A largely open sheet face asks a binder to cover exposed hydrocarbon while accommodating the charges scattered around it. This site on small ribosomal subunit protein bS6 from Eubacteriales is such a surface, with aliphatic and aromatic side chains lying among glutamates and arginines. The binder is an antibody Fv. No binding has been measured: the structures are models, and every outcome is a computational estimate based on them.

Target sequence: MNQYEIALVVSAQLTDEDRAAVVEQVKNYIVKYEGTIVEVEEWGKRRLAYEIRKQNEGYYYFIKAQSNPTMPVELEKNLRIMMETVLRYLIVREGE

Starting design: VH: EVQLVESGGGLVQPGGSLRLSCAASGFTYSYIVTHWVRQAPGKGLEWVASILPYFAFASYADSVKGRFTISADTSKNTAYLQMNSLRAEDTAVYYCARSRATFVTSKGRFGAYLAYWGQGTLVTVSS VL: DIQMTQSPSSLSASVGDRVTITCRASQSIDNYLAWYQQKPGKAPKLLIYSASKLQSGVPSRFSGSRSGTDFTLTISSLQPEDFATYYCQQYYDIQYTFGQGTKVEIK

Co-folded model of the target and the binder:
Amino acid sequence: MNQYEIALVVSAQLTDEDRAAVVEQVKNYIVKYEGTIVEVEEWGKRRLAYEIRKQNEGYYYFIKAQSNPTMPVELEKNLRIMMETVLRYLIVREGE
Amino acid sequence: EVQLVESGGGLVQPGGSLRLSCAASGFTYSYIVTHWVRQAPGKGLEWVASILPYFAFASYADSVKGRFTISADTSKNTAYLQMNSLRAEDTAVYYCARSRATFVTSKGRFGAYLAYWGQGTLVTVSS
Amino acid sequence: DIQMTQSPSSLSASVGDRVTITCRASQSIDNYLAWYQQKPGKAPKLLIYSASKLQSGVPSRFSGSRSGTDFTLTISSLQPEDFATYYCQQYYDIQYTFGQGTKVEIK
């Protein structure tokens, strides 16, 4: 079992409700691929250092999960098709 | 070997502008936070700004917000600090520094202990 | 902002002495504290990260510890090359802050 951190920048154009749903969807994918959610941290809305999809702000989330190495591979496939709502993502193995 | 080289310092009048550069070499991964830390003559260390380019994330000390802009060109492995509306209290040696890891905590914070430092570039703001 | 208060501001010591420098955080910062050494005219050098972990290449006479919000850097037997200024730095909050420094001078 490995430890992973999943960092997300979520669109500030979403309502609070829709943004929460996006984060829950990401968590559901992690669980679907046999990951366990350890912790979720929210940094809130921040100004972006450069424009992404014509947006200057985004919401930052950090999810810590435990899983086999297959989870991050499958999760990334789903994150790629969420780029209208998930502006950026990064999956990092802890201890790297 | 890992190296950070600052450039762009010099003498400038109050209200003027300078752009500092931090060229990096010897790094082998792409998720590195770059920092600027300054030290006024005879004084301690003061963090100025940080950037994590892949996340479009930048953060600034309150003392420089609105006047300084940190940016990066990842293709050149170079970070920049654009300093506008310079004041006498901005006089300092400016170091660039890089952390060893991108995410090091269960709280999702950037790993901002500063493992790599350049040798600094002097900025003097005076009439 | 999280305030980092170092003590003492300076100290005089002889080669071979045990030296202790303290840093107090104004709130809990977990173990997100680093220690740096700086010699005149040089860039700072990382000594300790995560409160107690020794950076690669740093001599084992350096150690760090934590008790609540109090952090300690210890040099077990001071060497001639250890005369320098030492800084703590918190990285718990993205508004990173340093202690004001502790100058260690030869007695």

Binder residues carry HC or LC, for heavy or light chain, and are numbered sequentially rather than by an antibody scheme. Residues without a prefix belong to the target. Each round is compared with the reference, the best design so far, which begins as the starting Fv.

Round 1 is HC F57Y + HC A58G + HC T102I. In CDR-H2, HC F57 rests against W43, R46 and Y60, and HC A58 grazes A49; HC T102, in CDR-H3, has no consistent partner. The variant underperforms in silico and is dropped. The tyrosine keeps W43 and Y60 but loses R46, and the other two positions gain nothing. The lost contact or a more flexible loop could be responsible.

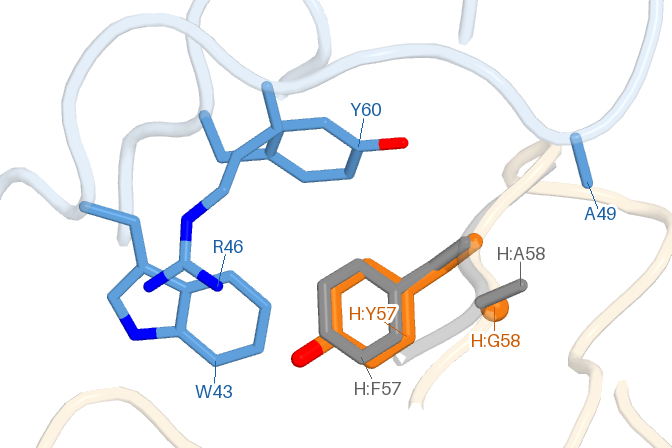
HC F57Y + HC A58G near target W43, R46, A49 and Y60, with old side chains gray, new ones orange and target residues blue. Only one of the repeated predictions is pictured each time, with dashes for its possible hydrogen bonds; a bond that most other predictions lack is treated as absent in the text.

Round 2 is HC Y54I + HC F110I. HC Y54 only brushes Y50 and R88, while HC F110 lies against W43. The modelled interaction gets stronger, and both changes enter the reference. HC I54 reaches L90 and HC I110 retains W43. HC F55 adds L8 and F62, and HC I51 meets A49, though HC A56 loses I52. Smaller aliphatic groups may let the loops settle better, but neither change can be credited alone.

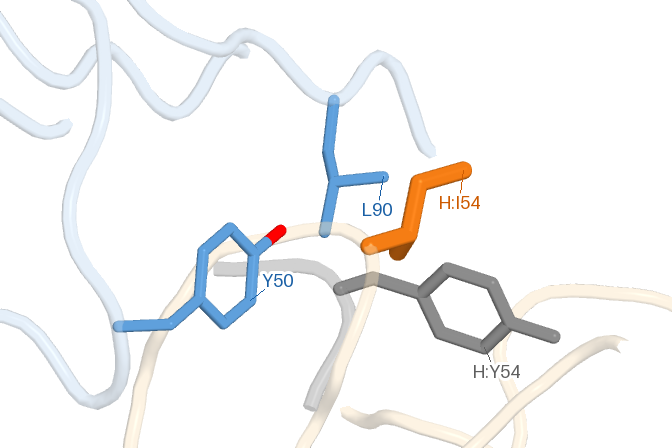
HC Y54I with target Y50 and L90.

Round 3 tries HC I54L + HC S106G. The isoleucine contacts L90, and the serine's backbone hydrogen-bonds to E41 and W43. The pair is predicted to be neutral, so the reference stays. Leucine still covers L90, while glycine loses those hydrogen bonds and only skims nearby charged residues. The contacts do not explain why this costs so little.

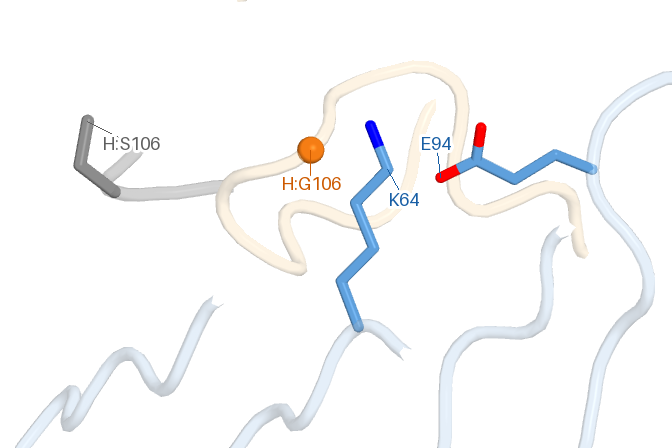
HC S106G near target K64 and E94, with the old binder laid onto the new pose.

Round 4 makes one change, HC G108A, at a CDR-H3 glycine that just reaches W43. The modelled interaction is essentially unchanged, and glycine is retained. The new methyl group meets W43 and F62, so there seems to be room for it, though little to gain.

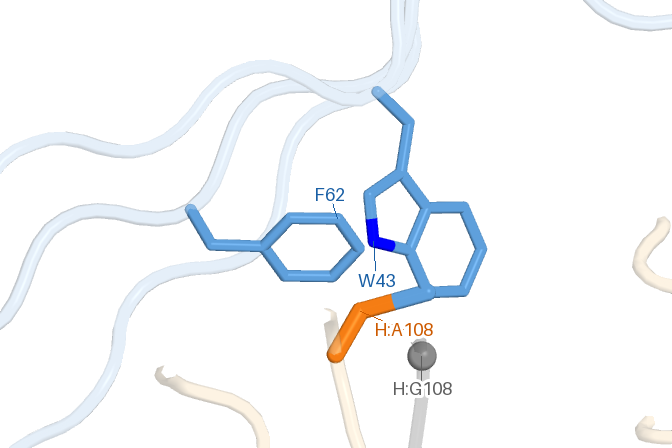
HC G108A with target W43 and F62.

Round 5 combines HC F55H + HC A56G + HC G108W. HC F55 sits among A7, L8, V9, Y60, F62, R88, Y89 and L90. HC A56 touches L48 and Y50 and hydrogen-bonds through its backbone to A49 and Y60, while HC G108 grazes W43. The set is predicted to be strongly deleterious and is discarded. The variant cannot be placed reliably, so its contacts are unknown. A polar ring in a greasy patch, a looser backbone and a bulky indole are all plausible causes.

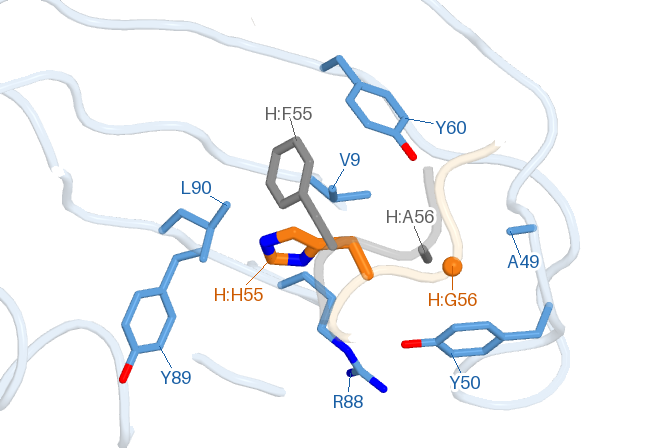
HC F55H + HC A56G laid onto the earlier design's pose, with target V9, A49, Y50, Y60 and R88 to L90.

Round 6 alters CDR-H3 with HC F103Y + HC V104I + HC K107V. HC F103 covers E5, A7 and V92; HC V104 lightly touches E5, and HC K107 does likewise with E41 and W43. This variant underperforms the reference in silico and is set aside. The tyrosine moves to G95 and E96, leaving HC I104 to meet V92, and CDR-H2 loses contacts with R46, A49 and L90. The hydroxyl may be drawing the ring away from its nonpolar seat.

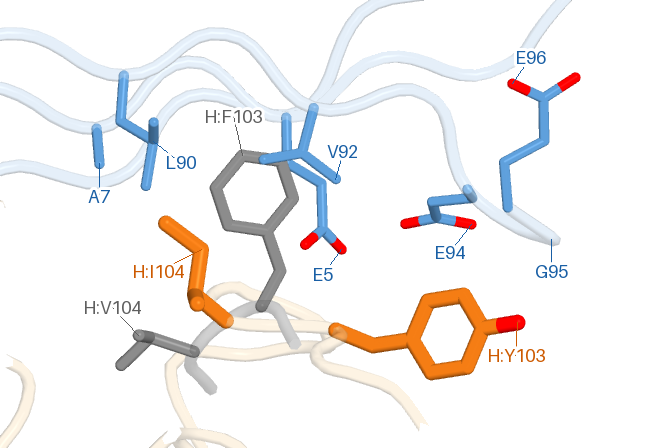
HC F103Y + HC V104I with target E5, A7, L90, V92 and E94 to E96.

Round 7 is HC F55Y + HC F57Y + HC R100Y. HC F55 spans the patch from A7 to L90, HC F57 touches W43, R46 and Y60, and HC R100 has no lasting contact. The modelled interaction gets much weaker, and the reference holds. HC Y55 hydrogen-bonds to the L8 backbone but gives up R88, Y89 and L90. HC Y57 again loses R46, as does the HC A58 backbone, and HC Y100 finds no partner. One new hydrogen bond apparently cannot offset the disturbed fit.

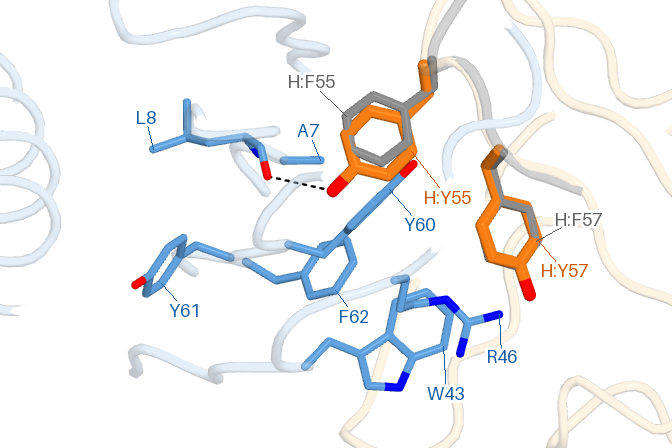
HC F55Y + HC F57Y with target A7, L8, W43, R46 and Y60 to F62.

Round 8 tests HC F103L alone, replacing the ring that lies on E5, A7 and V92. The change is predicted to be beneficial and joins the reference. Leucine contacts E5, L90 and V92, while HC T105 now meets E41 and W43, hydrogen-bonding to the latter. HC I54 loses L90, and HC F55 loses R88 and Y89. A compact, branched hydrophobe probably lets CDR-H3 lie more comfortably across the sheet.

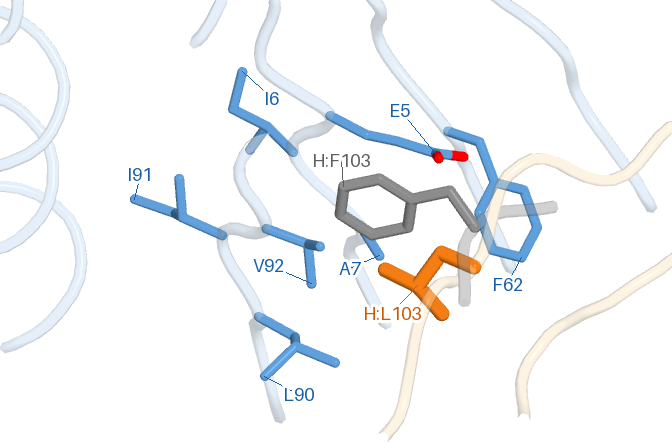
HC F103L with target E5, A7, F62, L90 and V92.

Round 9, HC K107G, removes a side chain that now leans on W43. In silico the variant underperforms, so lysine stays. Glycine makes no persistent contact, and HC T105 loses E41 and W43, although HC F55 regains R88. The lysine may both cover the indole with its methylenes and help shape the loop.

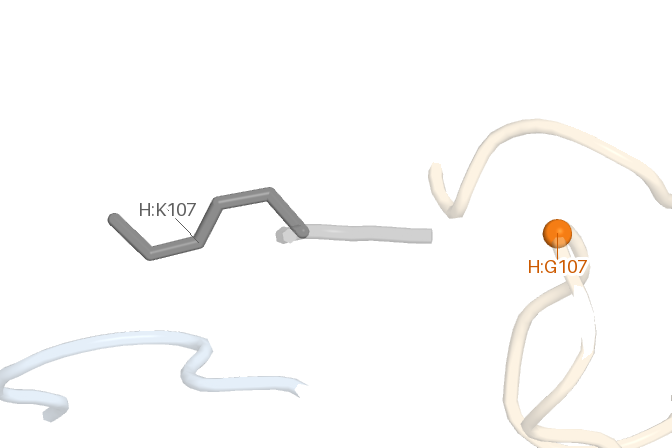
HC K107G with the old binder laid onto the new pose; no target residue is close enough to be drawn.

Round 10 turns to CDR-L2 with LC S50G, where the serine has no regular target contact. The predicted effect is neutral and the reference is unchanged. Glycine is equally uninvolved, as suits a peripheral position, though HC I54 recovers L90.

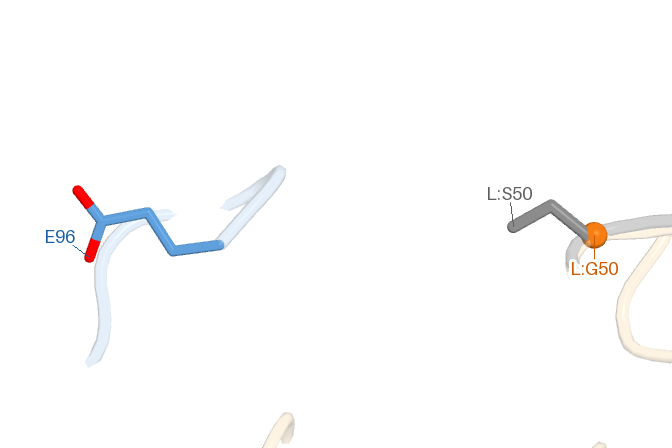
LC S50G with target E96.

Round 11 is HC S106R, at a serine whose backbone hydrogen-bonds to E41. The variant underperforms badly in silico and is not kept. Arginine preserves that bond and forms a salt bridge with E39, and HC I110 regains W43, but HC T105 and LC I94 both lose W43. An exposed ion pair may be poor compensation for fitting a long side chain into this loop.

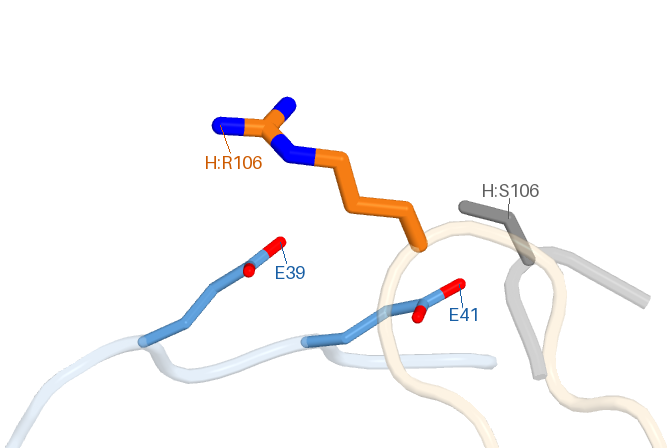
HC S106R with target E39 and E41.

Round 12 brings together HC F57Y + HC A58L + HC L103M. HC F57 currently touches W43 and Y60, HC A58 brushes A49, and HC L103 covers E5, L90 and V92. The prediction is strongly deleterious, leaving the reference in place. Yet tyrosine keeps both partners, HC L58 settles against A49, methionine adds F62, and HC F55 regains R88 and Y89. These contacts do not account for the result.

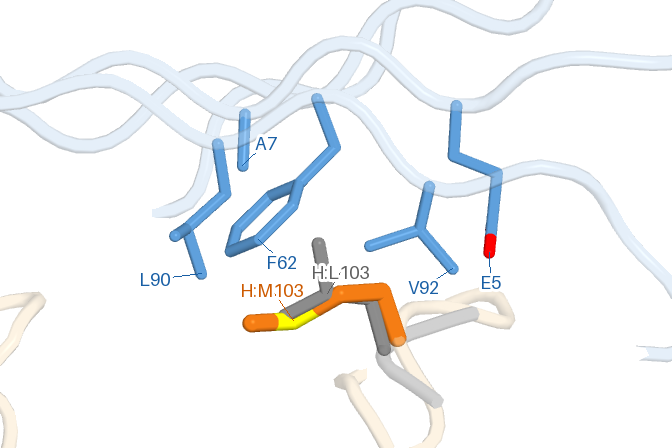
HC L103M with target E5, A7, F62, L90 and V92.

Round 13 tests HC V104E, where the valine's backbone hydrogen-bonds to E5. The modelled interaction weakens sharply, and valine remains. The glutamate loses that bond and hovers near E5, K64 and E94, while HC T105 lets go of E41 and W43. Repulsion from the target's carboxylates is a likely reason.

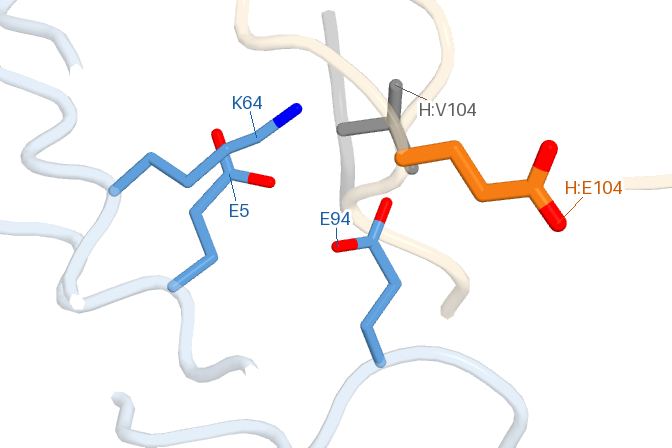
HC V104E with target E5, K64 and E94.

Round 14 spans both chains with HC T102F + HC K107P + LC I94R. HC T102 skims E5 and V92, while HC K107 and LC I94, in CDR-L3, both contact W43. The combination is predicted to be highly deleterious and is dropped. No trustworthy bound arrangement emerges. Added bulk, proline's constrained backbone or a new charge beside the indole could each contribute.

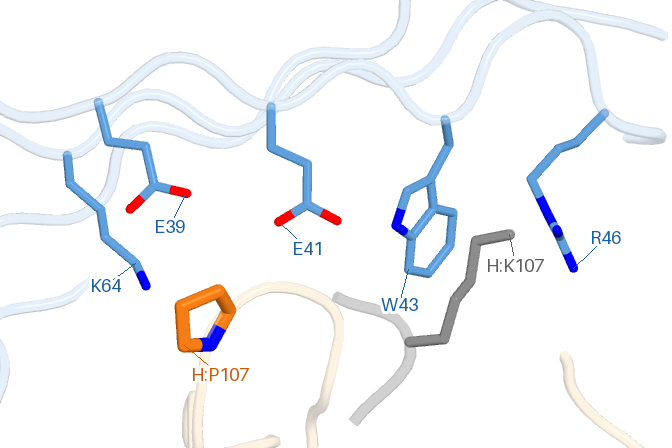
HC K107P laid onto the earlier design's pose, with target E39, E41, W43, R46 and K64.

Round 15 is HC L103I + HC V104M + HC S106Y. The leucine sits on E5, L90 and V92, and the other two hydrogen-bond through their backbones to E5 and E41, respectively. The modelled interaction gets weaker, so none is carried forward. All three replacements make only glancing contact. HC T105 and HC K107 take over the backbone bonds, but the HC T105 contacts with E41 and W43 disappear. The loop seems to shift, perhaps because of earlier branching at HC 103 or larger neighbours.

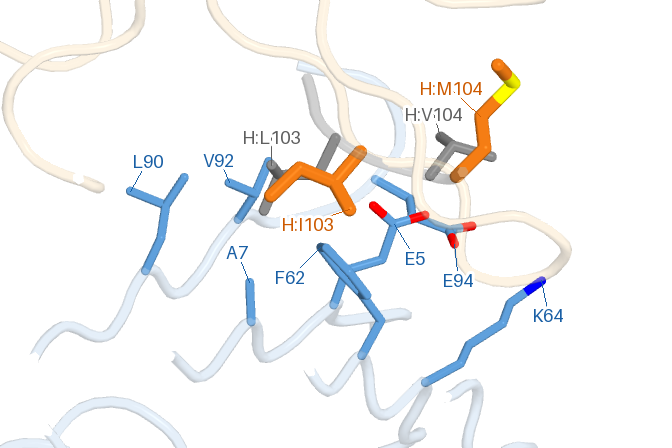
HC L103I + HC V104M with target E5, A7, F62, K64, L90, V92 and E94.

Round 16 is HC F55L + HC A101V + HC V104T. HC F55 contacts A7, L8, V9, Y60 and F62, HC A101 grazes L90 and V92, and HC V104 has its backbone bond to E5. The variant outperforms the reference in silico and replaces it. HC L55 trades L8 and F62 for R88, Y89 and L90, with a backbone hydrogen bond to Y60. HC V101 and HC I54 also meet L90, and HC L103 adds A7, while HC T104 touches the target only lightly. HC T105 and HC K107 lose W43, but HC I110 regains it. Better aliphatic coverage of L90 may explain the gain, although no change is isolated.

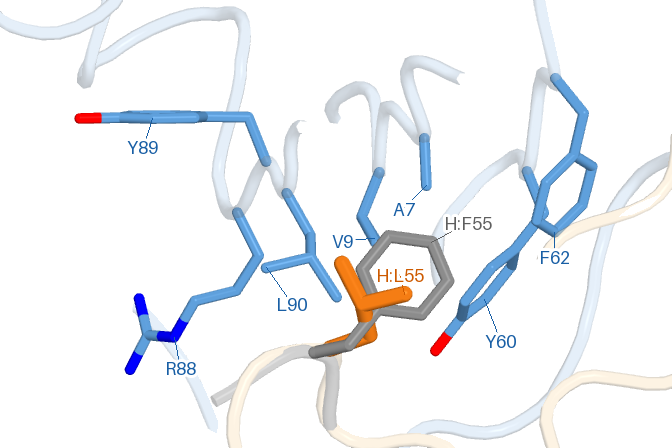
HC F55L with target A7, V9, Y60, F62 and R88 to L90.

This design is the overall best, and it far outperforms the start in silico, with a confidently modelled interface. It carries HC Y54I + HC F55L + HC A101V + HC F103L + HC V104T + HC F110I.

Final design: VH: EVQLVESGGGLVQPGGSLRLSCAASGFTYSYIVTHWVRQAPGKGLEWVASILPILAFASYADSVKGRFTISADTSKNTAYLQMNSLRAEDTAVYYCARSRVTLTTSKGRIGAYLAYWGQGTLVTVSS VL: DIQMTQSPSSLSASVGDRVTITCRASQSIDNYLAWYQQKPGKAPKLLIYSASKLQSGVPSRFSGSRSGTDFTLTISSLQPEDFATYYCQQYYDIQYTFGQGTKVEIK

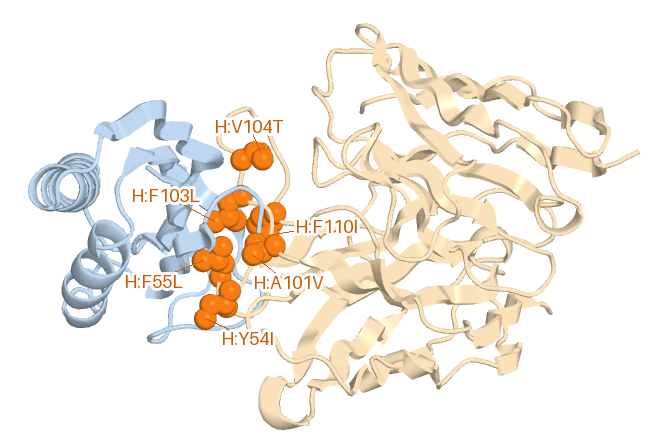
The whole final complex, with the target pale blue, the binder pale orange and side chains that differ from the start as orange spheres.

For this target, the predictions favor medium-sized aliphatic side chains over the hydrophobic strip formed by A7, V9, F62, L90 and V92. Leucines at HC 55 and HC 103 anchor it, and HC Y31, HC I54 and HC V101 help surround L90. Only the leucine at HC 103 shows a predicted benefit on its own. W43 is covered by hydrophobic HC F57 and HC I110. Backbone hydrogen bonds secure the edges, from HC P53, HC A56 and HC A58 to Y50, A49, Y60 and R46, and from HC L103 and HC S106 to E5 and E41.

Beside the glutamates, the models favor small, uncharged residues at HC 104 to HC 106, with lysine retained at HC 107. Single changes argue against glutamate at HC 104, arginine at HC 106 and glycine at HC 107. Polar rings at HC 55, HC 57 and HC 103 are also best avoided, though that evidence comes only from combinations. An extra contact or salt bridge does not by itself improve predicted binding here; what appears to count is how well both heavy-chain loops fit the sheet together.